Engineer: The target is phospholipase A2 from the platypus, Ornithorhynchus anatinus.

Target sequence: PKGLVQWVIVVQGSIYELRNMVQESTGQPAVPNYSTYGCYCSSARRGLPLDETDRCCHNHKCCHSQIRNCKLNSTYSYSFWDGIIRCISEDPCEQQLCQCDKIATYCMTHSLASYNKLYRYYPTQECVGAKMECKETLDLSASP

Starting minibinder sequence: GIEYVKAVLAEKAGYFSEEDVAELNALLSKYDALAQQNKATDDEDEKERLDLQIFEVTVPLFQLIEAVGDDGVKPLKDALSDYIVANVNWMQ

This is the structural model for those sequences.
């Protein structure tokens, strides 16, 4: 079968959802346009993000790192209509994974104007500096 | 799998020099070997080392295809992209 068949992904988890979500929202295939880009849309994970798109990926990795008690390869359900992503899954883990991917996807879509083709295949040895750091979110309160 | 990507390359070979076709086949074989090694190990240091090697192969693959500058090779780009998504954690 072809088309939008999403295989049950016991081992792969959310990697297919993110690929599809990015393509649907940005209009560009996620690979290679966002898989070897800059310092954070790649495996380098160090230095300052190069631009807006690279910051999307930096923040995406940080979003995933804050998810606890959850397999990061879990699958989730979402819909895409008229530019709007809705995370449908009721499971808290799946919802958190989907939200991280949704935020990154919107970030990438909103950063398309500054997307730099020269960064698409960025050499990892040029990513120098401190390893990836994630700002802790301020815990403004428990629930109000 | 990799054999599908190589079959698409063979169909699109007319867009490339003989030297570039040979290099693309070699890079595809190296990518697949590295991806399989990455899947076979649980050692995180080894996975990181393999990921860098996979990156070093992935870039010239896409650069050689894109250098053609003709939409006729799009099916090859698409096949390679699908293969990569199926075989590595590209956004992790």
């Amino acid at each position: 079968p072809k088309g939008l068949v999403q295989w049950v992904i016991v081992v792969q988890g959310s990697i297919y959802e993110l690929r599809n979500m990015v393509q649907e929202s940005t209009g560009q295939p996620a690979v290679p346009n966002y898989s070897t880009y800059g310092c954070y849309c790649s495996s380098a994970r160090r230095g300052l993000p190069l631009d807006e798109t690279d910051r999307c990926c930096h923040n995406h990795k940080c979003c995933h790192s804050q998810i606890r008690n959850c397999k990061l390869n879990s699958t989730y359900s979402y819909s895409f209509w008229d530019g709007i992503i809705r995370c449908i899954s009721e499971d808290p883990c799946e919802q958190q994974l989907c939200q991280c991917d949704k935020i990154a996807t919107y970030c990438m879509t909103h950063s398309l104007a500054s997307y730099n083709k020269l960064y698409r295949y960025y050499p990892t040895q040029e990513c120098v500096g401190a390893k990836m750091e994630c700002k802790e979110t301020l815990d403004l309160s428990a629930s109000p | 799998g990799i054999e599908y990507v190589k079959a698409v390359l063979a169909e699109k070979a007319g867009y490339f020099s003989e030297e570039d076709v040979a290099e693309l086949n070699a890079l595809l074989s190296k990518y697949d070997a590295l991806a399989q090694q990455n899947k076979a190990t649980d050692d995180e240091d080894e996975k990181e080392r393999l990921d860098l090697q996979i990156f070093e192969v992935t870039v010239p693959l896409f650069q050689l295809i894109e250098a053609v500058g003709d939409d006729g090779v799009k099916p090859l780009k698409d096949a390679l992209s699908d293969y990569i998504v199926a075989n590595v954690n590209w956004m992790q």

Analyst: All structures and binding outcomes here are computed predictions, not laboratory measurements.

Engineer: The first variant is F62R. The binder's Phe62, on helix 3, rests against the target's Val31, Pro32 and Tyr121. What happens with arginine?

Analyst: It is predicted to diminish binding sharply, and the binder has no reliable placement. Those target residues offer a largely nonpolar surface, which probably suits an aromatic ring better than a charged group.

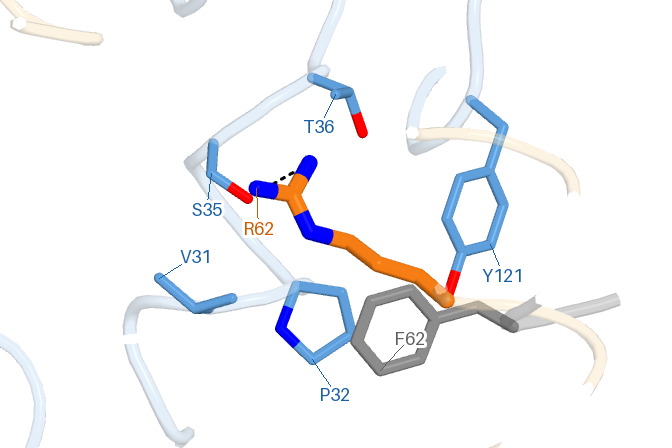
F62R near the target's Val31, Pro32 and Tyr121, with the old side chain gray, the new one orange and target residues blue. Here and below, any dashes link polar atoms that lie close in one sampled model; only those that persist from model to model count as bonds in the text.

Engineer: What about S81W+V85W+Q92W? On the binder's helix 4, Ser81 touches target Val31 and hydrogen bonds to its backbone, while Val85 meets Tyr16, Arg19 and Val31. Gln92, at the binder's tail, makes a backbone hydrogen bond with Arg45.

Analyst: Predicted binding falls steeply, leaving the arrangement uncertain. The tryptophans may be too bulky, but no single mutation can be blamed.

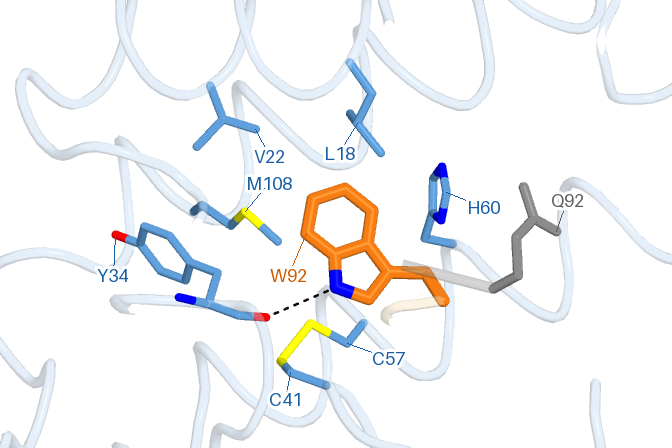
Q92W with target residues including Leu18, Tyr34 and His60.

Engineer: V59F changes a helix 3 valine that leans on the target's Tyr121. How does it fare?

Analyst: This is predicted to diminish binding, and no dependable complex emerges. A ring may crowd the space beside the tyrosine. The starting design remains the reference.

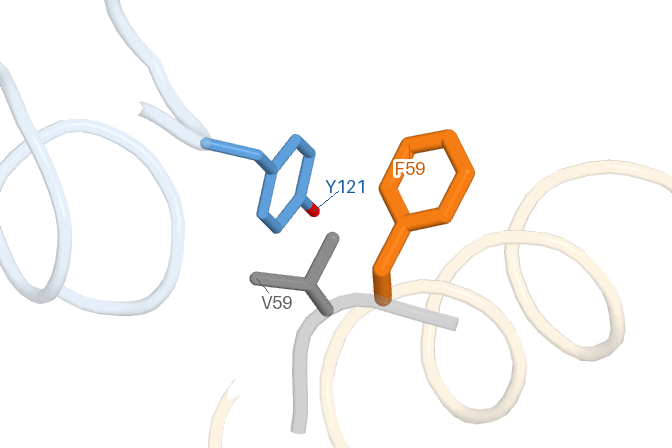
V59F beside the target's Tyr121.

Engineer: And S81A, at the serine that touches target Val31 and hydrogen bonds to its backbone?

Analyst: S81A is predicted to boost binding and becomes the reference. Ala81 keeps the Val31 contact without the hydrogen bond, though the binder's Trp90 loses target Ile15. Alanine favors helices and is small and nonpolar, which may matter more here than that bond.

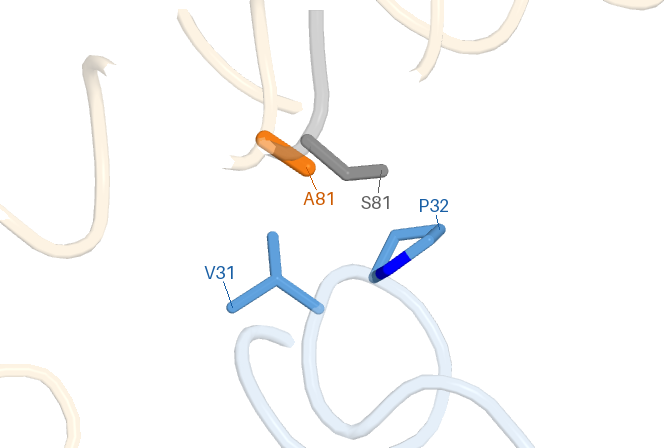
S81A near the target's Val31 and Pro32.

Engineer: With Ala81 in place, what does F62R do? Phe62 still sits against the target's Val31, Pro32 and Tyr121.

Analyst: Again it is predicted to diminish binding greatly, with no trustworthy docking. The alanine apparently cannot offset replacing the ring with arginine.

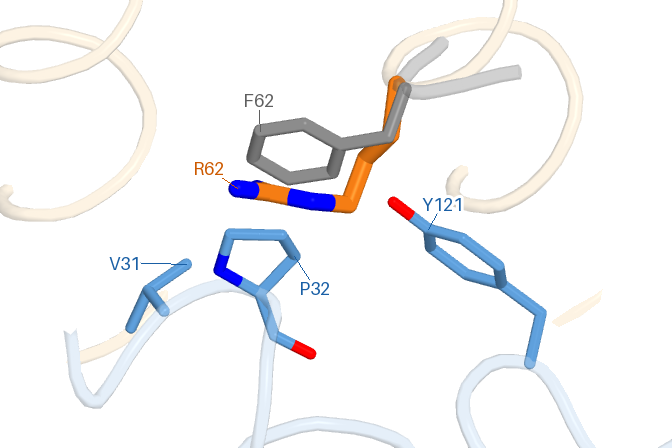
F62R with the target's Val31, Pro32 and Tyr121.

Engineer: F62E puts the opposite charge against those same target residues. What follows?

Analyst: Another large drop in predicted binding, and another unresolved complex. Since both charges fare badly, the likely problem is trading a nonpolar ring for a group that prefers water.

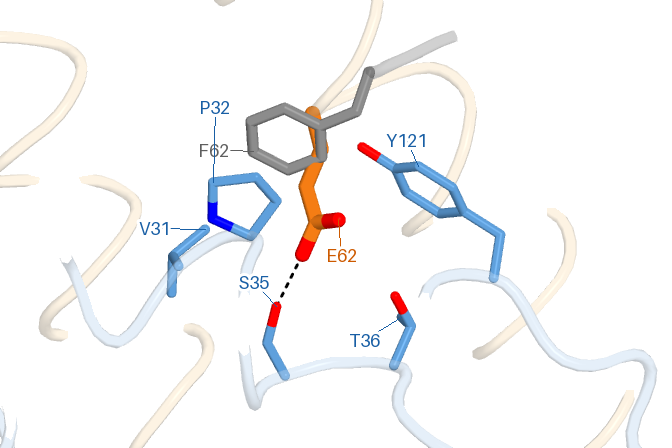
F62E among target residues including Val31, Pro32 and Tyr121.

Engineer: Consider Q63N+K77R+I84L. The binder's Gln63, on helix 3, touches target Tyr121. On helix 4, Lys77 touches Pro32 and Ile84 touches Val31.

Analyst: Together they are predicted to diminish binding severely, and the binder's position becomes unclear. Each swap keeps its chemical class but alters reach or shape, so close fit may matter. Their separate effects are unknown.

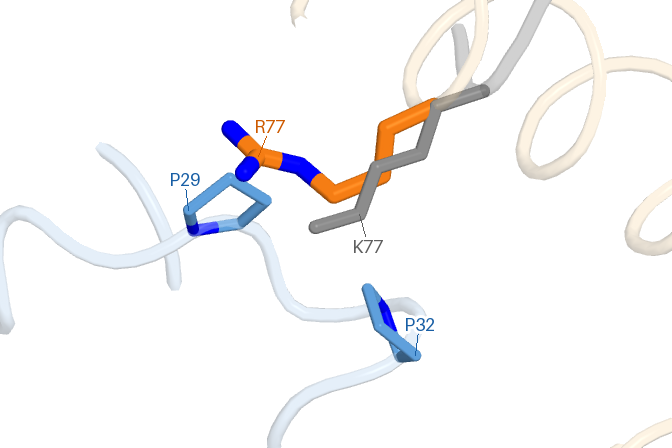
K77R near the target's Pro29 and Pro32.

Engineer: How about F62I, which offers target Val31, Pro32 and Tyr121 a branched hydrocarbon in place of the ring?

Analyst: Predicted binding declines, though less than with the charged replacements. Ile62 reaches only Tyr121, and the binder's Glu66 loses its salt bridge to Arg120 and hydrogen bond to Tyr121. New contacts elsewhere, including binder Glu48 with target Arg46, do not make up the loss. Phenylalanine's breadth seems to count as well as its hydrophobicity.

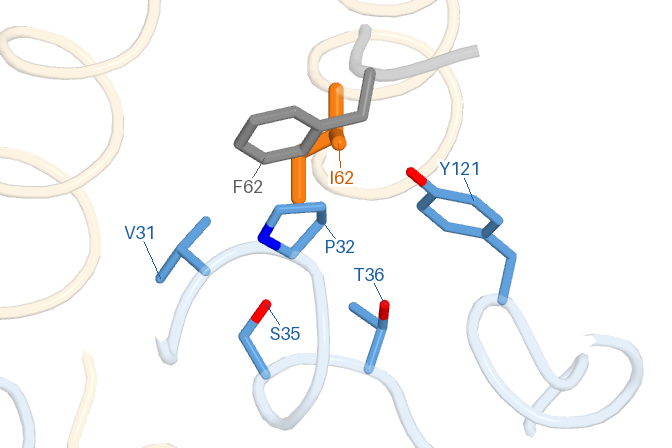
F62I with target residues including Val31, Pro32 and Tyr121.

Engineer: The binder's Asp82, on helix 4, forms a salt bridge with target Arg19. What does D82M do?

Analyst: It is predicted to diminish binding. Met82 finds no lasting contact, and binder Lys77 ends up near the like charge of target Arg120. Losing a polar partner for Arg19 is a plausible cause.

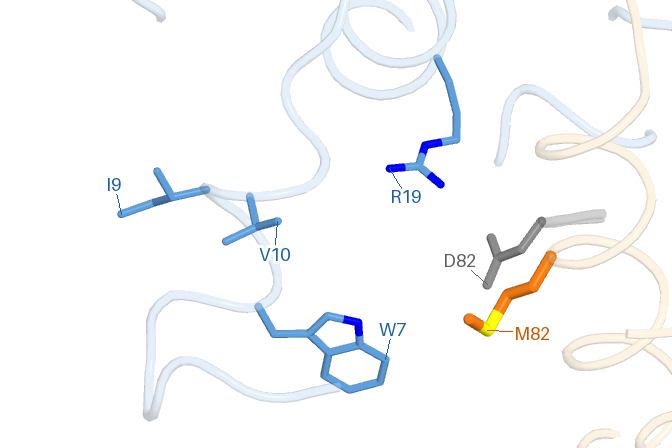
D82M near the target's Trp7, Ile9, Val10 and Arg19.

Engineer: And E56N? That helix 3 glutamate only grazes the target's Thr124.

Analyst: Predicted binding is essentially unchanged, so the reference stays. Asn56 has no consistent contact, while binder Trp90 regains Ile15 and Val85 loses Arg19. The glutamate probably contributes little in this setting.

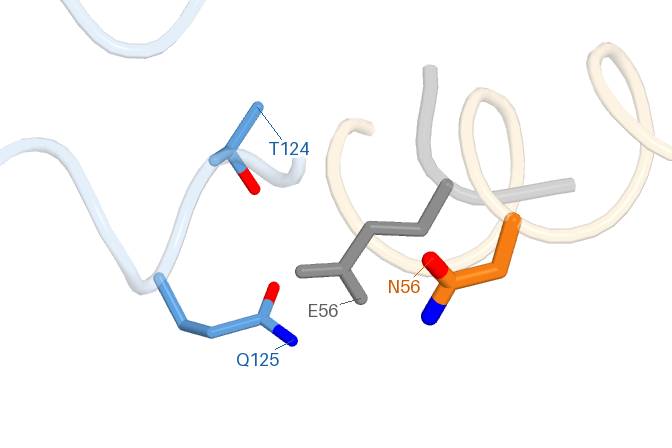
E56N near the target's Thr124 and Gln125.

Engineer: Now D51E+L52Q+D82N. On helix 3, binder Asp51 brushes target Ser43, and Leu52 lies against Ser43 and Thr124. Asp82 has its salt bridge with Arg19.

Analyst: The variant is predicted to leave binding about level and is not carried forward. Glu51 still only brushes Ser43, Gln52 hydrogen bonds to Ser43 and Thr124, and Asn82 hydrogen bonds to Arg19. A neutral polar partner may be enough for that arginine, although the mutations could be offsetting one another.

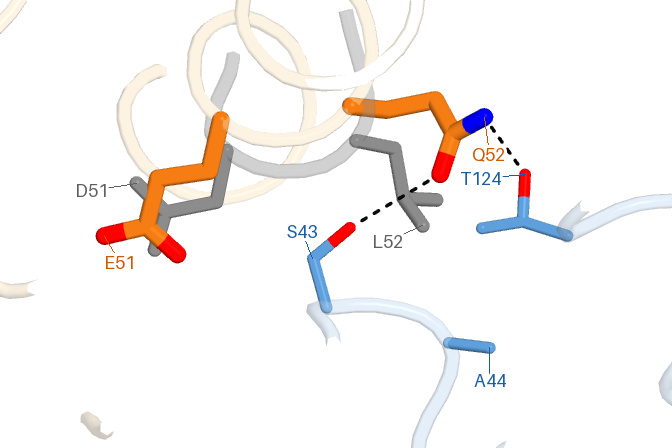
L52Q and D51E with the target's Ser43, Ala44 and Thr124.

Engineer: What comes of Q63F, at the binder glutamine that rests on target Tyr121?

Analyst: The mutation is predicted to diminish binding. Phe63 makes no stable contact, and the binder also loses the contacts of Val59 with Tyr121, Leu52 with Ser43 and Lys77 with Pro32. The rigid ring may shift how the binder sits.

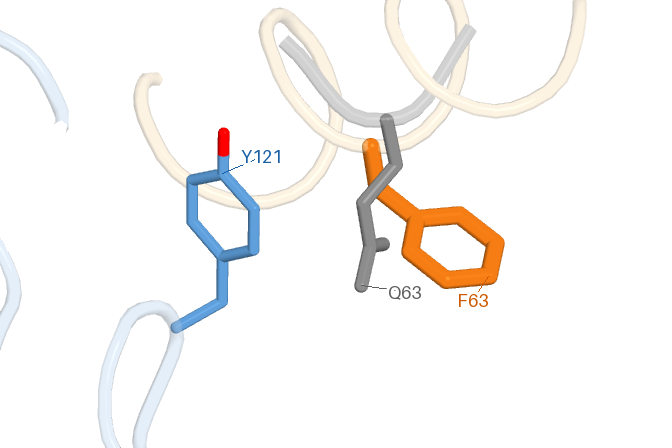
Q63F beside the target's Tyr121.

Engineer: Take L27E+V59I+A81E. Binder Leu27, on helix 2, has no persistent target contact. Val59 touches Thr36 and Tyr121, and Ala81 touches Val31.

Analyst: Binding is predicted to weaken. Glu27 stays out of contact, Ile59 keeps the valine's partners, and Glu81 retains Val31 while adding a salt bridge to Arg19. However, binder Lys77 loses Pro32, and Met91 loses its backbone hydrogen bond with Lys61. The cause cannot be isolated, but an added salt bridge does not guarantee a gain.

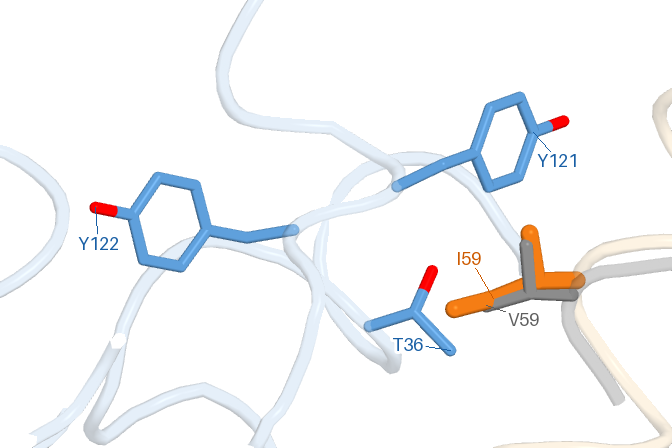
V59I with the target's Thr36, Tyr121 and Tyr122.

Engineer: In the reference, the binder's Phe55 on helix 3 lies against target Ser42. What is the result of F55D?

Analyst: It is predicted to boost binding substantially, making this the new reference. Asp55 sits against Thr36 and hydrogen bonds to both the side chain and backbone of Ser43. This polar loop probably suits a short hydrogen bond acceptor better than a large ring. The gain comes even though binder Val85 loses Arg19 and Met91 loses its bond with Lys61.

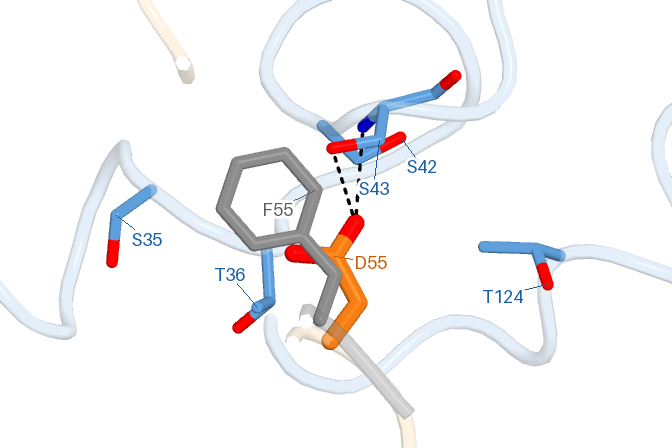
F55D among target residues including Thr36, Ser42 and Ser43.

Engineer: E48L+F62A+E66Q lies along the binder's helix 3. Glu48 forms a salt bridge with target Lys131, and Phe62 covers Val31, Pro32 and Tyr121. Glu66 has a salt bridge with Arg120 and both touches and hydrogen bonds to Tyr121.

Analyst: This set is predicted to diminish binding drastically, with no credible bound structure. Losing the ring fits the earlier results at position 62, but removing the acidic partners of Lys131 and Arg120 could also contribute.

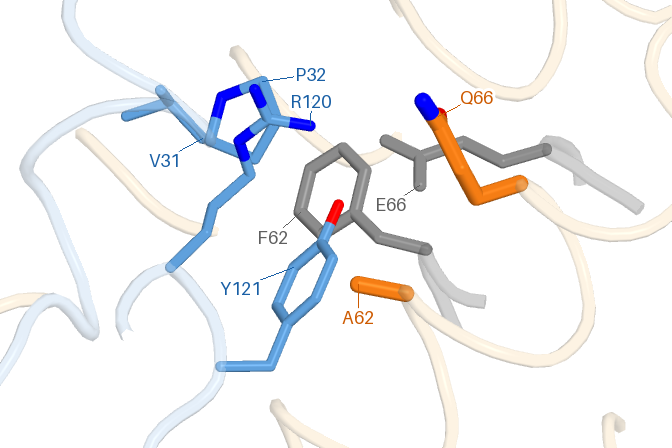
E66Q and F62A with the target's Val31, Pro32, Arg120 and Tyr121.

Engineer: The binder's Met91, in the tail loop, touches target Leu18. How does M91F do?

Analyst: It makes little difference to predicted binding, and the reference holds. Phe91 reaches Leu18, His60 and Met108 and makes a backbone hydrogen bond with His64, while binder Val85 trades Val31 for Arg19. The site seems to accept either nonpolar residue, and the broader contact brings no clear benefit.

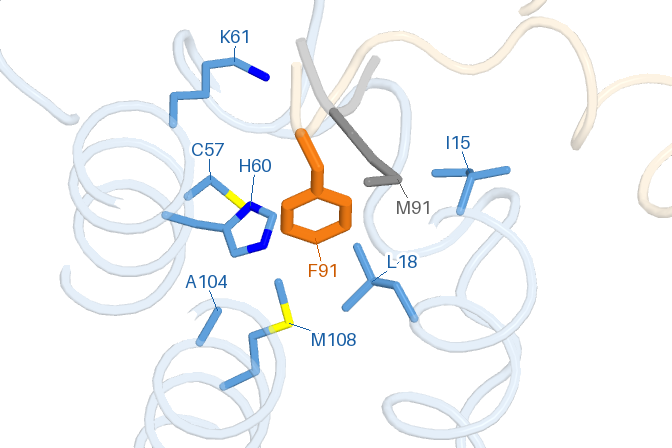
M91F among target residues including Leu18, His60 and Met108.

Engineer: What about Q63L, again at the binder glutamine against target Tyr121?

Analyst: Predicted binding holds steady, and Gln63 stays. Leu63 preserves the tyrosine contact that phenylalanine loses, suggesting that size and shape matter more here than polarity.

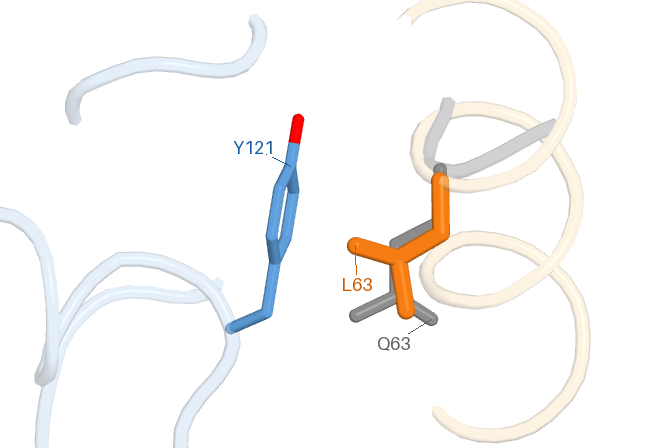
Q63L next to the target's Tyr121.

Engineer: And Y31L+K77S+M91F? The binder's own Tyr31, on helix 2, has no sustained target contact. Its Lys77 touches target Pro32, and Met91 touches Leu18.

Analyst: The combination is predicted to boost binding and becomes the reference. Neither Leu31 nor Ser77 holds a target contact, while Phe91 meets Leu18, His60 and His64. Binder Glu56 gains a hydrogen bond to Gln125, and Val85 again trades Val31 for Arg19. M91F alone is neutral, so the gain seems to need at least one of the other mutations, but the contacts do not show why.

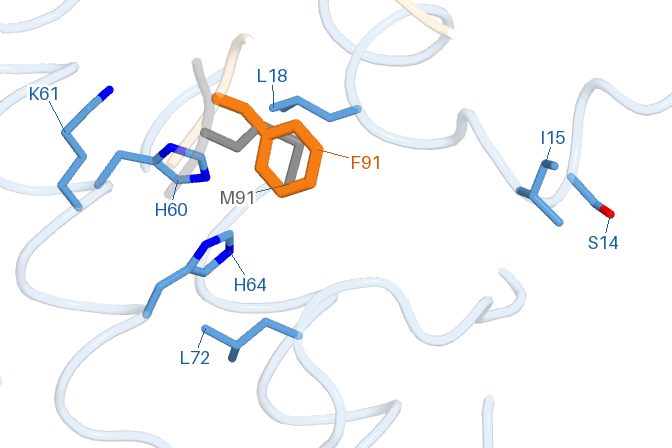
M91F with target residues including Leu18, His60 and His64.

Engineer: Which design is best overall?

Analyst: That variant, which carries Y31L+F55D+K77S+S81A+M91F. It is predicted to bind far better than the starting design, and its interface is modelled with confidence.

Final sequence: GIEYVKAVLAEKAGYFSEEDVAELNALLSKLDALAQQNKATDDEDEKERLDLQIDEVTVPLFQLIEAVGDDGVKPLSDALADYIVANVNWFQ

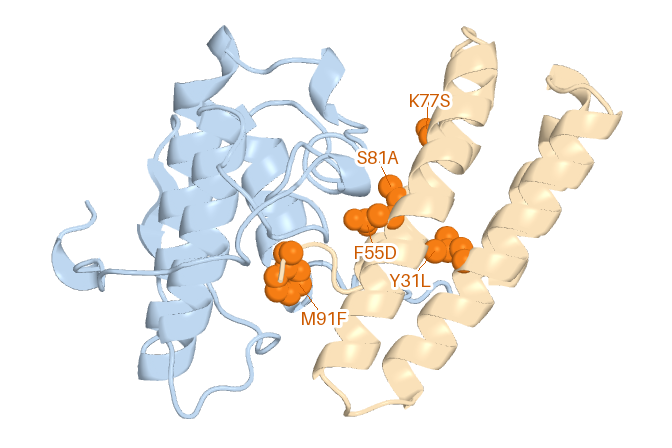
The whole final complex, with the target pale blue, the binder pale orange and the side chains that differ from the start as orange spheres.

Engineer: What does this target want from a binder?

Analyst: The predictions favor chemistry matched to each patch. On the binder's helix 3, they favor phenylalanine at 62 to span the target's Val31, Pro32 and Tyr121, and aspartate at 55 to hydrogen bond with the Ser43 loop. Beside Tyr121, they favor valine at 59 and glutamine or leucine at 63. On helix 4, they favor a small alanine at 81 against Val31 and a polar partner for Arg19 at 82.

The best design also pairs binder Glu48 with Lys131 and Glu66 with Arg120, and sets Ile84, Val85 and Trp90 against the surface formed by Tyr16, Leu18, Arg19 and Val31, though none of these is varied alone. At 91, methionine or phenylalanine suits the target's Leu18.

The predictions argue against charged or smaller residues at binder position 62, phenylalanine at 55, 59 or 63, methionine at 82, and several added tryptophans at once. They also caution against judging a design by how many contacts it gains, since a side chain's fit to its surroundings appears to matter more.